The target is the UPF0227 protein YcfP from Escherichia coli.

Target sequence: MIIYLHGFDSNSPGNHEKVLQLQFIDPDVRLISYSTRHPKHDMQHLLKEVDKMLQLNVDERPLICGVGLGGYWAERIGFLCDIRQVIFNPNLFPYENMEGKIDRPEEYADIATKCVTNFREKNRDRCLVILSRNDEALNSQRTSEELHHYYEIVWDEEQTHKFKNISPHLQRIKAFKTLG

Starting nanobody, numbered sequentially along its chain: EVQLVESGGGVVQPGGSLRLSCAASGFTLSDYYMAWYRQAAGIERELIASILPDGITLYVDSVKGRFTISRDNSENTMYLQMNSLRAEDTGLYYCARYGSDPTRPDYWGQGTLVTVSS

Here is the predicted structure of the unmutated complex.
Amino acid sequence: MIIYLHGFDSNSPGNHEKVLQLQFIDPDVRLISYSTRHPKHDMQHLLKEVDKMLQLNVDERPLICGVGLGGYWAERIGFLCDIRQVIFNPNLFPYENMEGKIDRPEEYADIATKCVTNFREKNRDRCLVILSRNDEALNSQRTSEELHHYYEIVWDEEQTHKFKNISPHLQRIKAFKTLG
Amino acid sequence: EVQLVESGGGVVQPGGSLRLSCAASGFTLSDYYMAWYRQAAGIERELIASILPDGITLYVDSVKGRFTISRDNSENTMYLQMNSLRAEDTGLYYCARYGSDPTRPDYWGQGTLVTVSS
């Protein structure tokens, strides 16, 4: 089972294409729709939906994936639910990056206090990070500096922020799901 | 309205080649995520290859390097070139179209049988 979390633009064709590509790793790919605009509500909704999926799941090694804002949530929800994560161009600073886009961006500061201090130490090696050098929306160097002590960082030289084509990374993601 | 018709299946020896065709009608094939599935006896259909509208091709490991998916937009037809065939490639081969739900196909062909035996 692979759970996929969309970014802020939930209607992007790139989300559909990533879901289709992930089916080459595991035929059981599931999407969770969430508002992207209500951080505290989104967190509770994502936890509830992932918990429901895990109760019926027979796969001992489920995976959660996400792009942009979906990468932010995949890391945190994956940690809280004890699921390994693969994140593409994650939005690690949503209070900064979502300001002016949503009504209550300060809820991300509250959410940061609900994640345990040093949660990445406990999540060490449980997340695979794939970053675009040409990310036009986020500072991929800053993201790498934040995460490289905890997780494997893989650089992509061709993809933009939306990360439409994950096919060059599918073999690595499959190995991470099955071996890691 | 929407129809997918496979052809080109048959009996072939190990190491041989076959080319499957999927003729599409009722829609423009190049506008959709298209796929080949196969079904061995007693198991579920498995995704083996896909072609995206932008032309990106994807393969499962068991067929990568041996099978090639392609399309001819003027004929509204998708192909699967199968080389270096093995006994485990035996099965019913389906073409499939994805619609608005990216987690499963919305239309299937009838299937064409491929048998690899010595």

Nothing here is measured in an assay; all structures and effects on binding are computed predictions.

Problem: P102Y puts an aromatic ring in the binder's CDR3 loop. Where does this variant stand relative to the starting design?

Solution: Probably behind it in predicted binding. Pro102 rests against target His16 and Val19, and its backbone hydrogen-bonds to target Gln23. Tyrosine keeps all of this and also reaches target Leu20, so the contacts do not explain the likely setback. Proline's rigidity may help shape the loop.

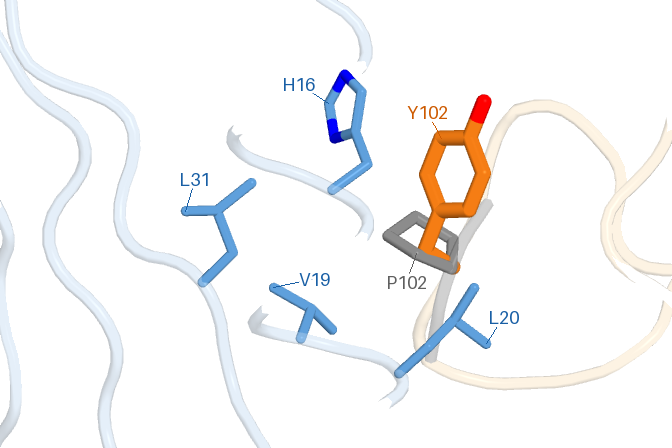
P102Y beside target His16, Val19, Leu20 and Leu31, with the old side chain gray, the new one orange and target residues blue. Throughout, dashed lines are the polar contacts of just the one model drawn; the text follows the consensus of the predictions, so the two can differ.

Problem: A colleague thinks D101S, also in CDR3, binds more poorly than the best design so far. Does the prediction agree?

Solution: Yes, by a wide margin. Asp101 has no stable target contact, and serine only grazes target His16. However, binder Tyr98 and Pro102 lose their hydrogen bonds to target Gln23, while new bonds form elsewhere. The aspartate may support the interface indirectly, by holding the loop in shape.

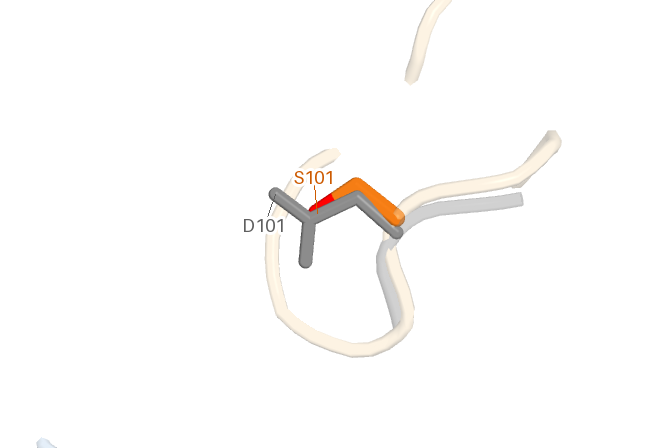
D101S, with no target residue near enough to draw.

Problem: Is the effect of the CDR3 mutation Y98E on affinity enhancing, neutral or detrimental?

Solution: Strongly detrimental, as modelled. Tyr98 lies against target Leu20 and hydrogen-bonds to target Gln23. The glutamate variant cannot be placed reliably, so its contacts are unknown. A charged carboxylate is plausibly a poor substitute for a ring covering a nonpolar leucine.

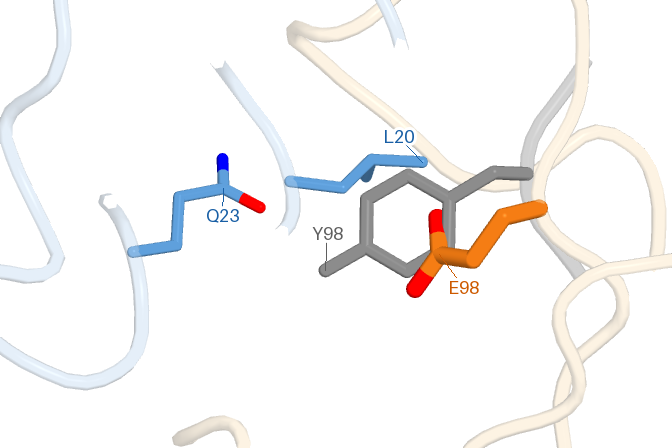
Y98E beside target Leu20 and Gln23.

Problem: Is the P102S variant predicted to be the better binder?

Solution: No, it is predicted far worse. Serine merely brushes target His16, giving up proline's packing and its backbone bond to target Gln23. Binder Tyr98 and Leu47 also lose interactions with that glutamine, while binder Asp101 picks up target Ser12 and His16. A small, more flexible residue seems to let the loop rearrange.

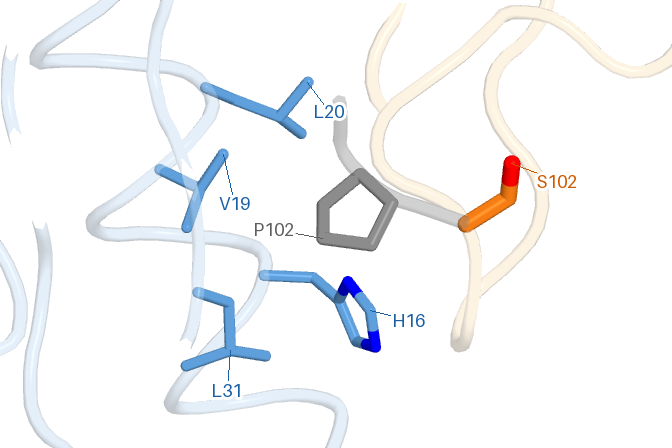
P102S beside target His16, Val19, Leu20 and Leu31.

Problem: L58K brings a positive charge into CDR2. How does it compare with the best design so far?

Solution: It falls behind in predicted binding. Leu58 touches target Gln21, Phe24 and Ser167. Lysine keeps the first two and hydrogen-bonds to target Asn165, but binder Ser50 and Ile56 lose their packing. The new bond may not repay the cost of placing a charge beside a nonpolar ring.

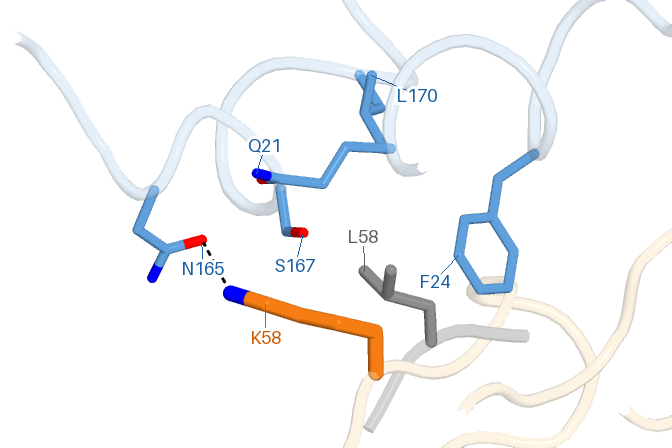
L58K among target Gln21, Phe24, Asn165, Ser167 and Leu170.

Problem: Is it true, as my colleague suspects, that I56N in CDR2 weakens binding?

Solution: No, predicted binding is comparable. Ile56 leans on target Asn165, whereas asparagine finds no lasting partner, and binder Leu58 loses touch with target Ser167. These contacts apparently contribute little. Ties are not carried forward, so isoleucine stays.

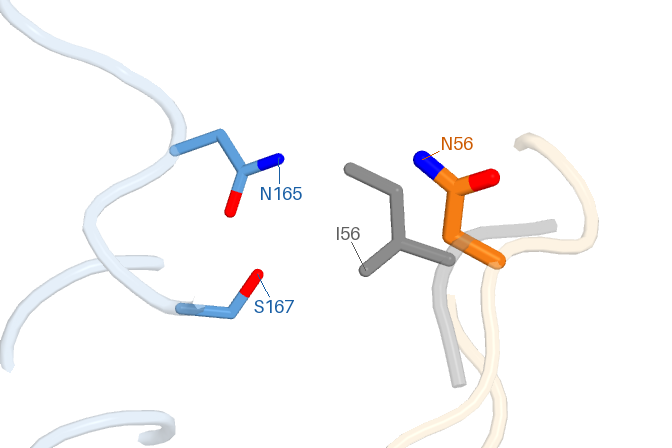
I56N near target Asn165 and Ser167.

Problem: How would you classify S100I in CDR3: enhancing, neutral or detrimental?

Solution: Neutral for computed affinity. Serine and isoleucine both only skim target His16, and a new hydrogen bond from binder Tyr33 to the backbone of target Pro13 brings no evident benefit. Extra hydrophobic bulk generally helps only where it has a surface to cover.

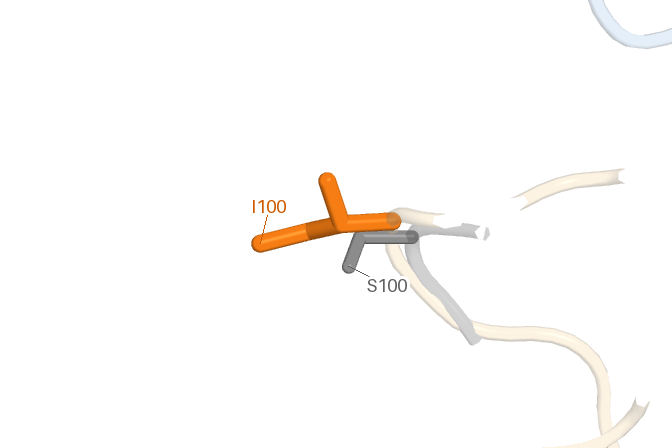
S100I, with no target residue within drawing range.

Problem: Does S50M in CDR2 give a better predicted binder?

Solution: No, a comparable one in the prediction. Ser50 contacts target Phe24, and the longer methionine reaches target Leu20 as well. Binder Tyr33 gains a hydrogen bond to target Glu17, but binder Ile56 comes away from target Asn165. The gains and the loss may cancel.

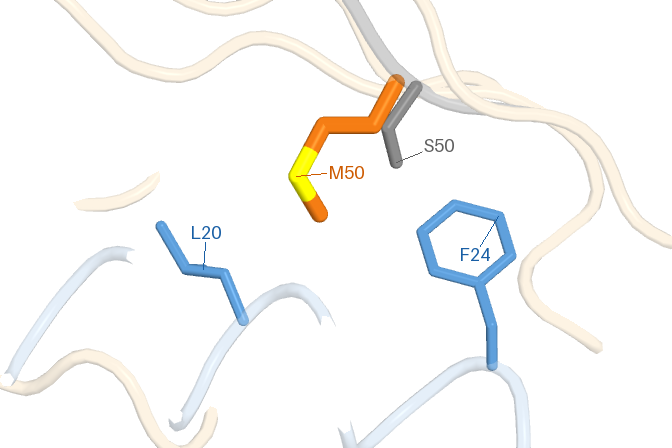
S50M beside target Leu20 and Phe24.

Problem: Where does I56T stand against the best design so far?

Solution: Level with it in modelled binding. The smaller, more polar threonine trades isoleucine's packing on target Asn165 for faint contact with that residue and target Ser167. Like asparagine, it suggests that close packing here is dispensable.

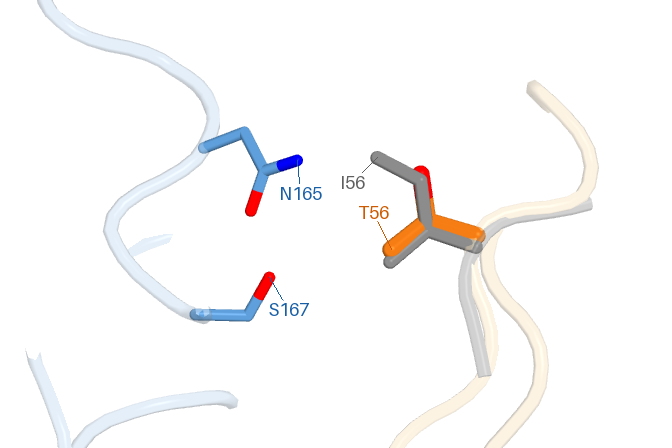
I56T near target Asn165 and Ser167.

Problem: My colleague expects Y33V in CDR1 to bind less well than the best design so far. Would you agree?

Solution: Yes, predicted binding is weaker. Valine preserves tyrosine's contact with target Leu20, and the CDR3 backbone gains hydrogen bonds to target His16. Yet binder Leu47 loses target Gln23, and binder Leu58 loses target Ser167. Removing the ring may shift how this design sits on the target.

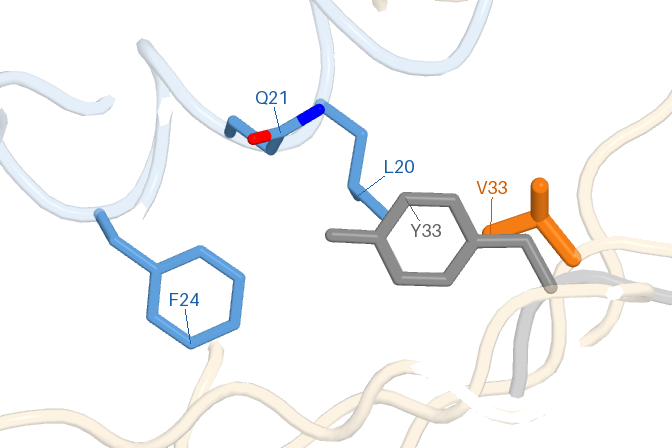
Y33V beside target Leu20, Gln21 and Phe24.

Problem: Would you call I56Y enhancing, neutral or detrimental?

Solution: Detrimental to predicted affinity. Tyrosine retains the contact with target Asn165 and adds packing and a hydrogen bond to target Ser167. Binder Tyr33 also gains hydrogen bonds, so the contacts do not account for the result. Since asparagine and threonine are tolerated, the ring's bulk may be the difficulty.

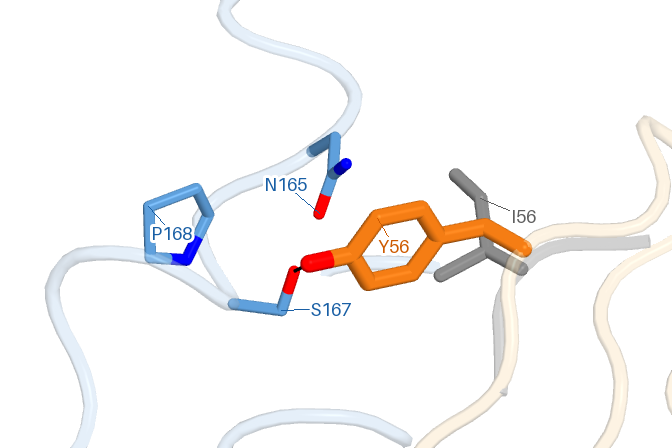
I56Y near target Asn165, Ser167 and Pro168.

Problem: Is the variant with L29I in CDR1 predicted to bind better?

Solution: No, it is predicted to bind about as well. Neither leucine nor its isomer makes steady contact with the target, which probably explains the indifference. The starting sequence is still the best design so far.

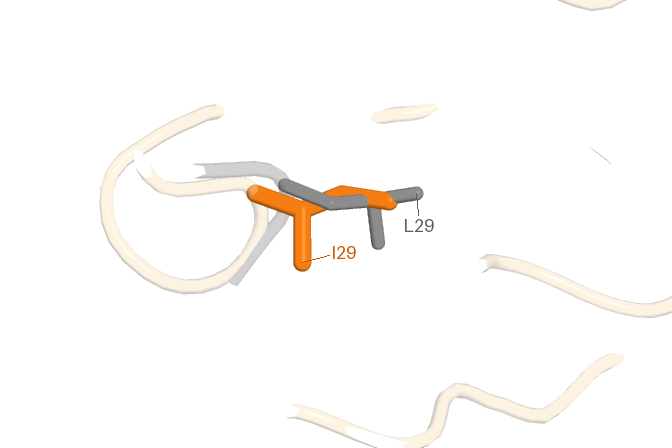
L29I, with no target residue close enough to show.

Problem: L58F places an aromatic ring in CDR2. Is it ahead of, behind or level with the best design so far?

Solution: Ahead in predicted binding, and it is carried forward. Phenylalanine meets the same target residues as leucine: Gln21, Phe24 and Ser167. Elsewhere, binder Thr103 gains target Arg30, binder Tyr33 bonds to the backbone of target Pro13, and binder Ile56 loses target Asn165. A broad, uncharged ring plausibly fits against target Phe24 better than leucine or lysine does.

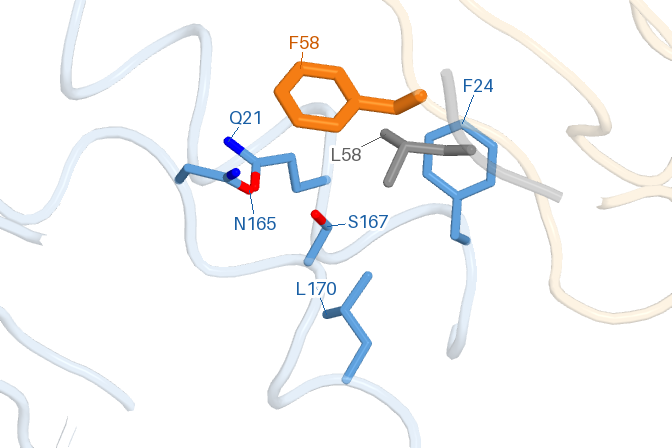
L58F among target Gln21, Phe24, Asn165, Ser167 and Leu170.

Problem: A colleague believes that T103M in CDR3 lowers the affinity of this Phe58 design. Is that so?

Solution: Yes, predicted affinity drops steeply. Thr103 sits against target Val29 and Arg30, whereas the methionine variant yields no dependable binding arrangement. A long side chain may not fit where the short, branched one does, though there are no reliable contacts to confirm this.

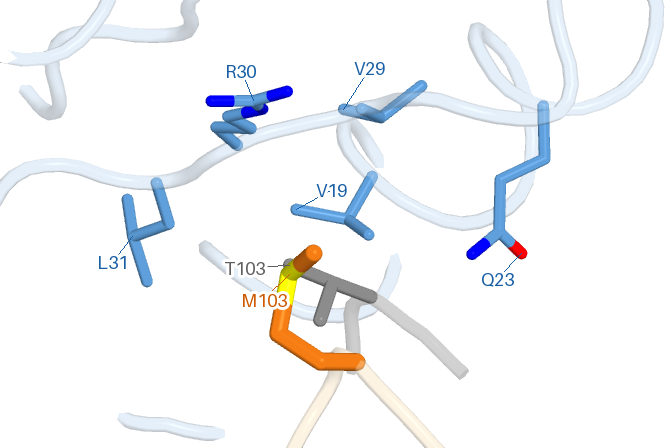
T103M near target Val19, Gln23, Val29, Arg30 and Leu31.

Problem: Classify Y33V, now made alongside Phe58: enhancing, neutral or detrimental?

Solution: Slightly enhancing in the prediction, and it is kept. Here Tyr33 touches target His16 and Leu20 and bonds to the backbone of target Pro13. Valine retains only Leu20, while binder Asp61 loses a hydrogen bond to target Gln171 and binder Thr103 leaves target Arg30. These losses do not explain the gain. The same mutation is unfavorable with Leu58, so its effect depends on the residue at binder position 58.

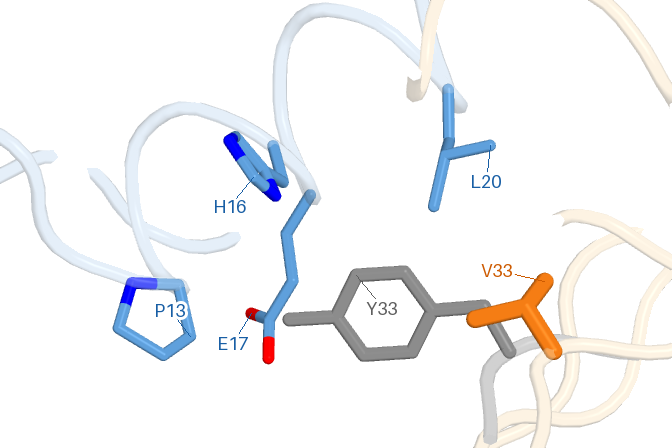
Y33V beside target Pro13, His16, Glu17 and Leu20.

Problem: With binder Val33 and Phe58 in place, is S50M predicted to make the better binder?

Solution: Yes, it is predicted slightly better, and it joins the best design so far. Ser50 now scarcely reaches target Phe24, while methionine settles against both that ring and target Leu20 at no cost to other contacts. Its flexible, nonpolar chain probably fills space that serine leaves open in this design.

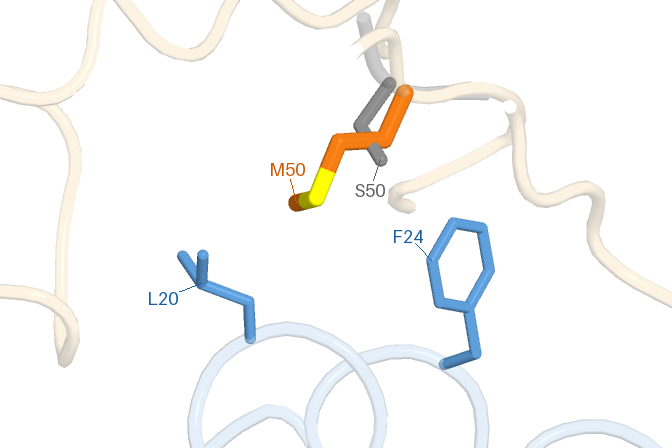
S50M next to target Leu20 and Phe24.

Problem: Where does Y59V in CDR2 stand relative to this updated design?

Solution: Level with it in computed binding, so Tyr59 stays. Either side chain makes only glancing contact with target Phe24, and added packing between binder Thr103 and target Val29 makes no clear difference.

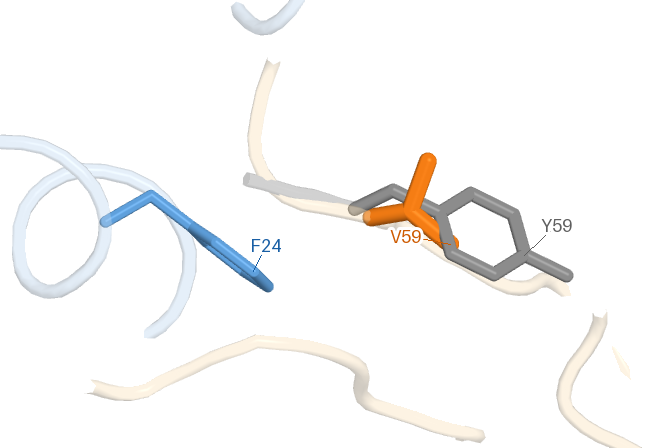
Y59V near target Phe24.

Problem: My colleague thinks P102D in CDR3 binds more poorly than the best design so far. What is your opinion?

Solution: The prediction agrees, and the loss is large. Aspartate still touches target His16 and Leu20 but lacks proline's contact with target Val19 and its backbone bond to target Gln23. Binder Tyr98 also stops packing against that glutamine. New backbone bonds from binder Asp101 and Thr103 suggest a rearranged loop, as with serine, and the charge may suit this largely nonpolar patch poorly.

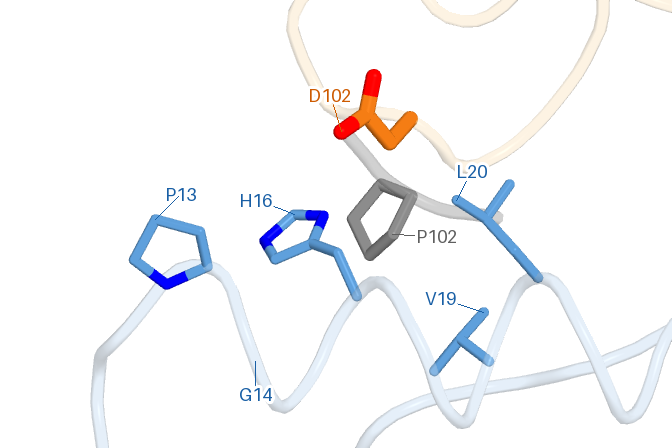
P102D beside target Pro13, Gly14, His16, Val19 and Leu20.

The best design overall carries Y33V, S50M and L58F. It has a confidently modelled interface and is predicted to bind far better than the start.

Final sequence: EVQLVESGGGVVQPGGSLRLSCAASGFTLSDYVMAWYRQAAGIERELIAMILPDGITFYVDSVKGRFTISRDNSENTMYLQMNSLRAEDTGLYYCARYGSDPTRPDYWGQGTLVTVSS

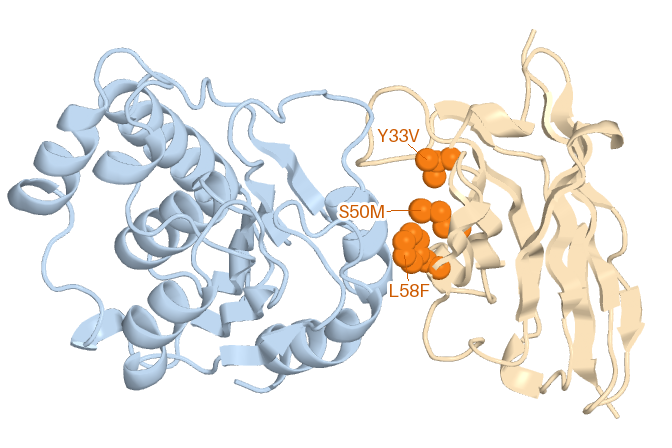
The whole final complex, with the target pale blue, the binder pale orange and side chains that differ from the start as orange spheres.

The predictions favor a binder that covers the target's helical Leu20 and Phe24 with nonpolar side chains. Phenylalanine at binder position 58 gives the clearest gain. Val33 and then Met50 add small gains in its company, although neither helps alone in the starting design. Framework Leu47 also lies against target Gln23 and Phe24.

In CDR3, they favor keeping Tyr98 and Pro102, which combine nonpolar packing with hydrogen bonds to target Gln23, together with Asp101 and Thr103, which may maintain the loop's shape and fit. Binder positions 29, 59 and 100 tolerate the substitutions tried, and position 56 accepts small polar residues. The changes to avoid are lysine at 58, glutamate at 98, tyrosine at 56, serine at 101, methionine at 103 and replacement of Pro102, especially by a small polar or acidic residue. Extra hydrogen bonds alone are a poor guide to predicted binding at this site.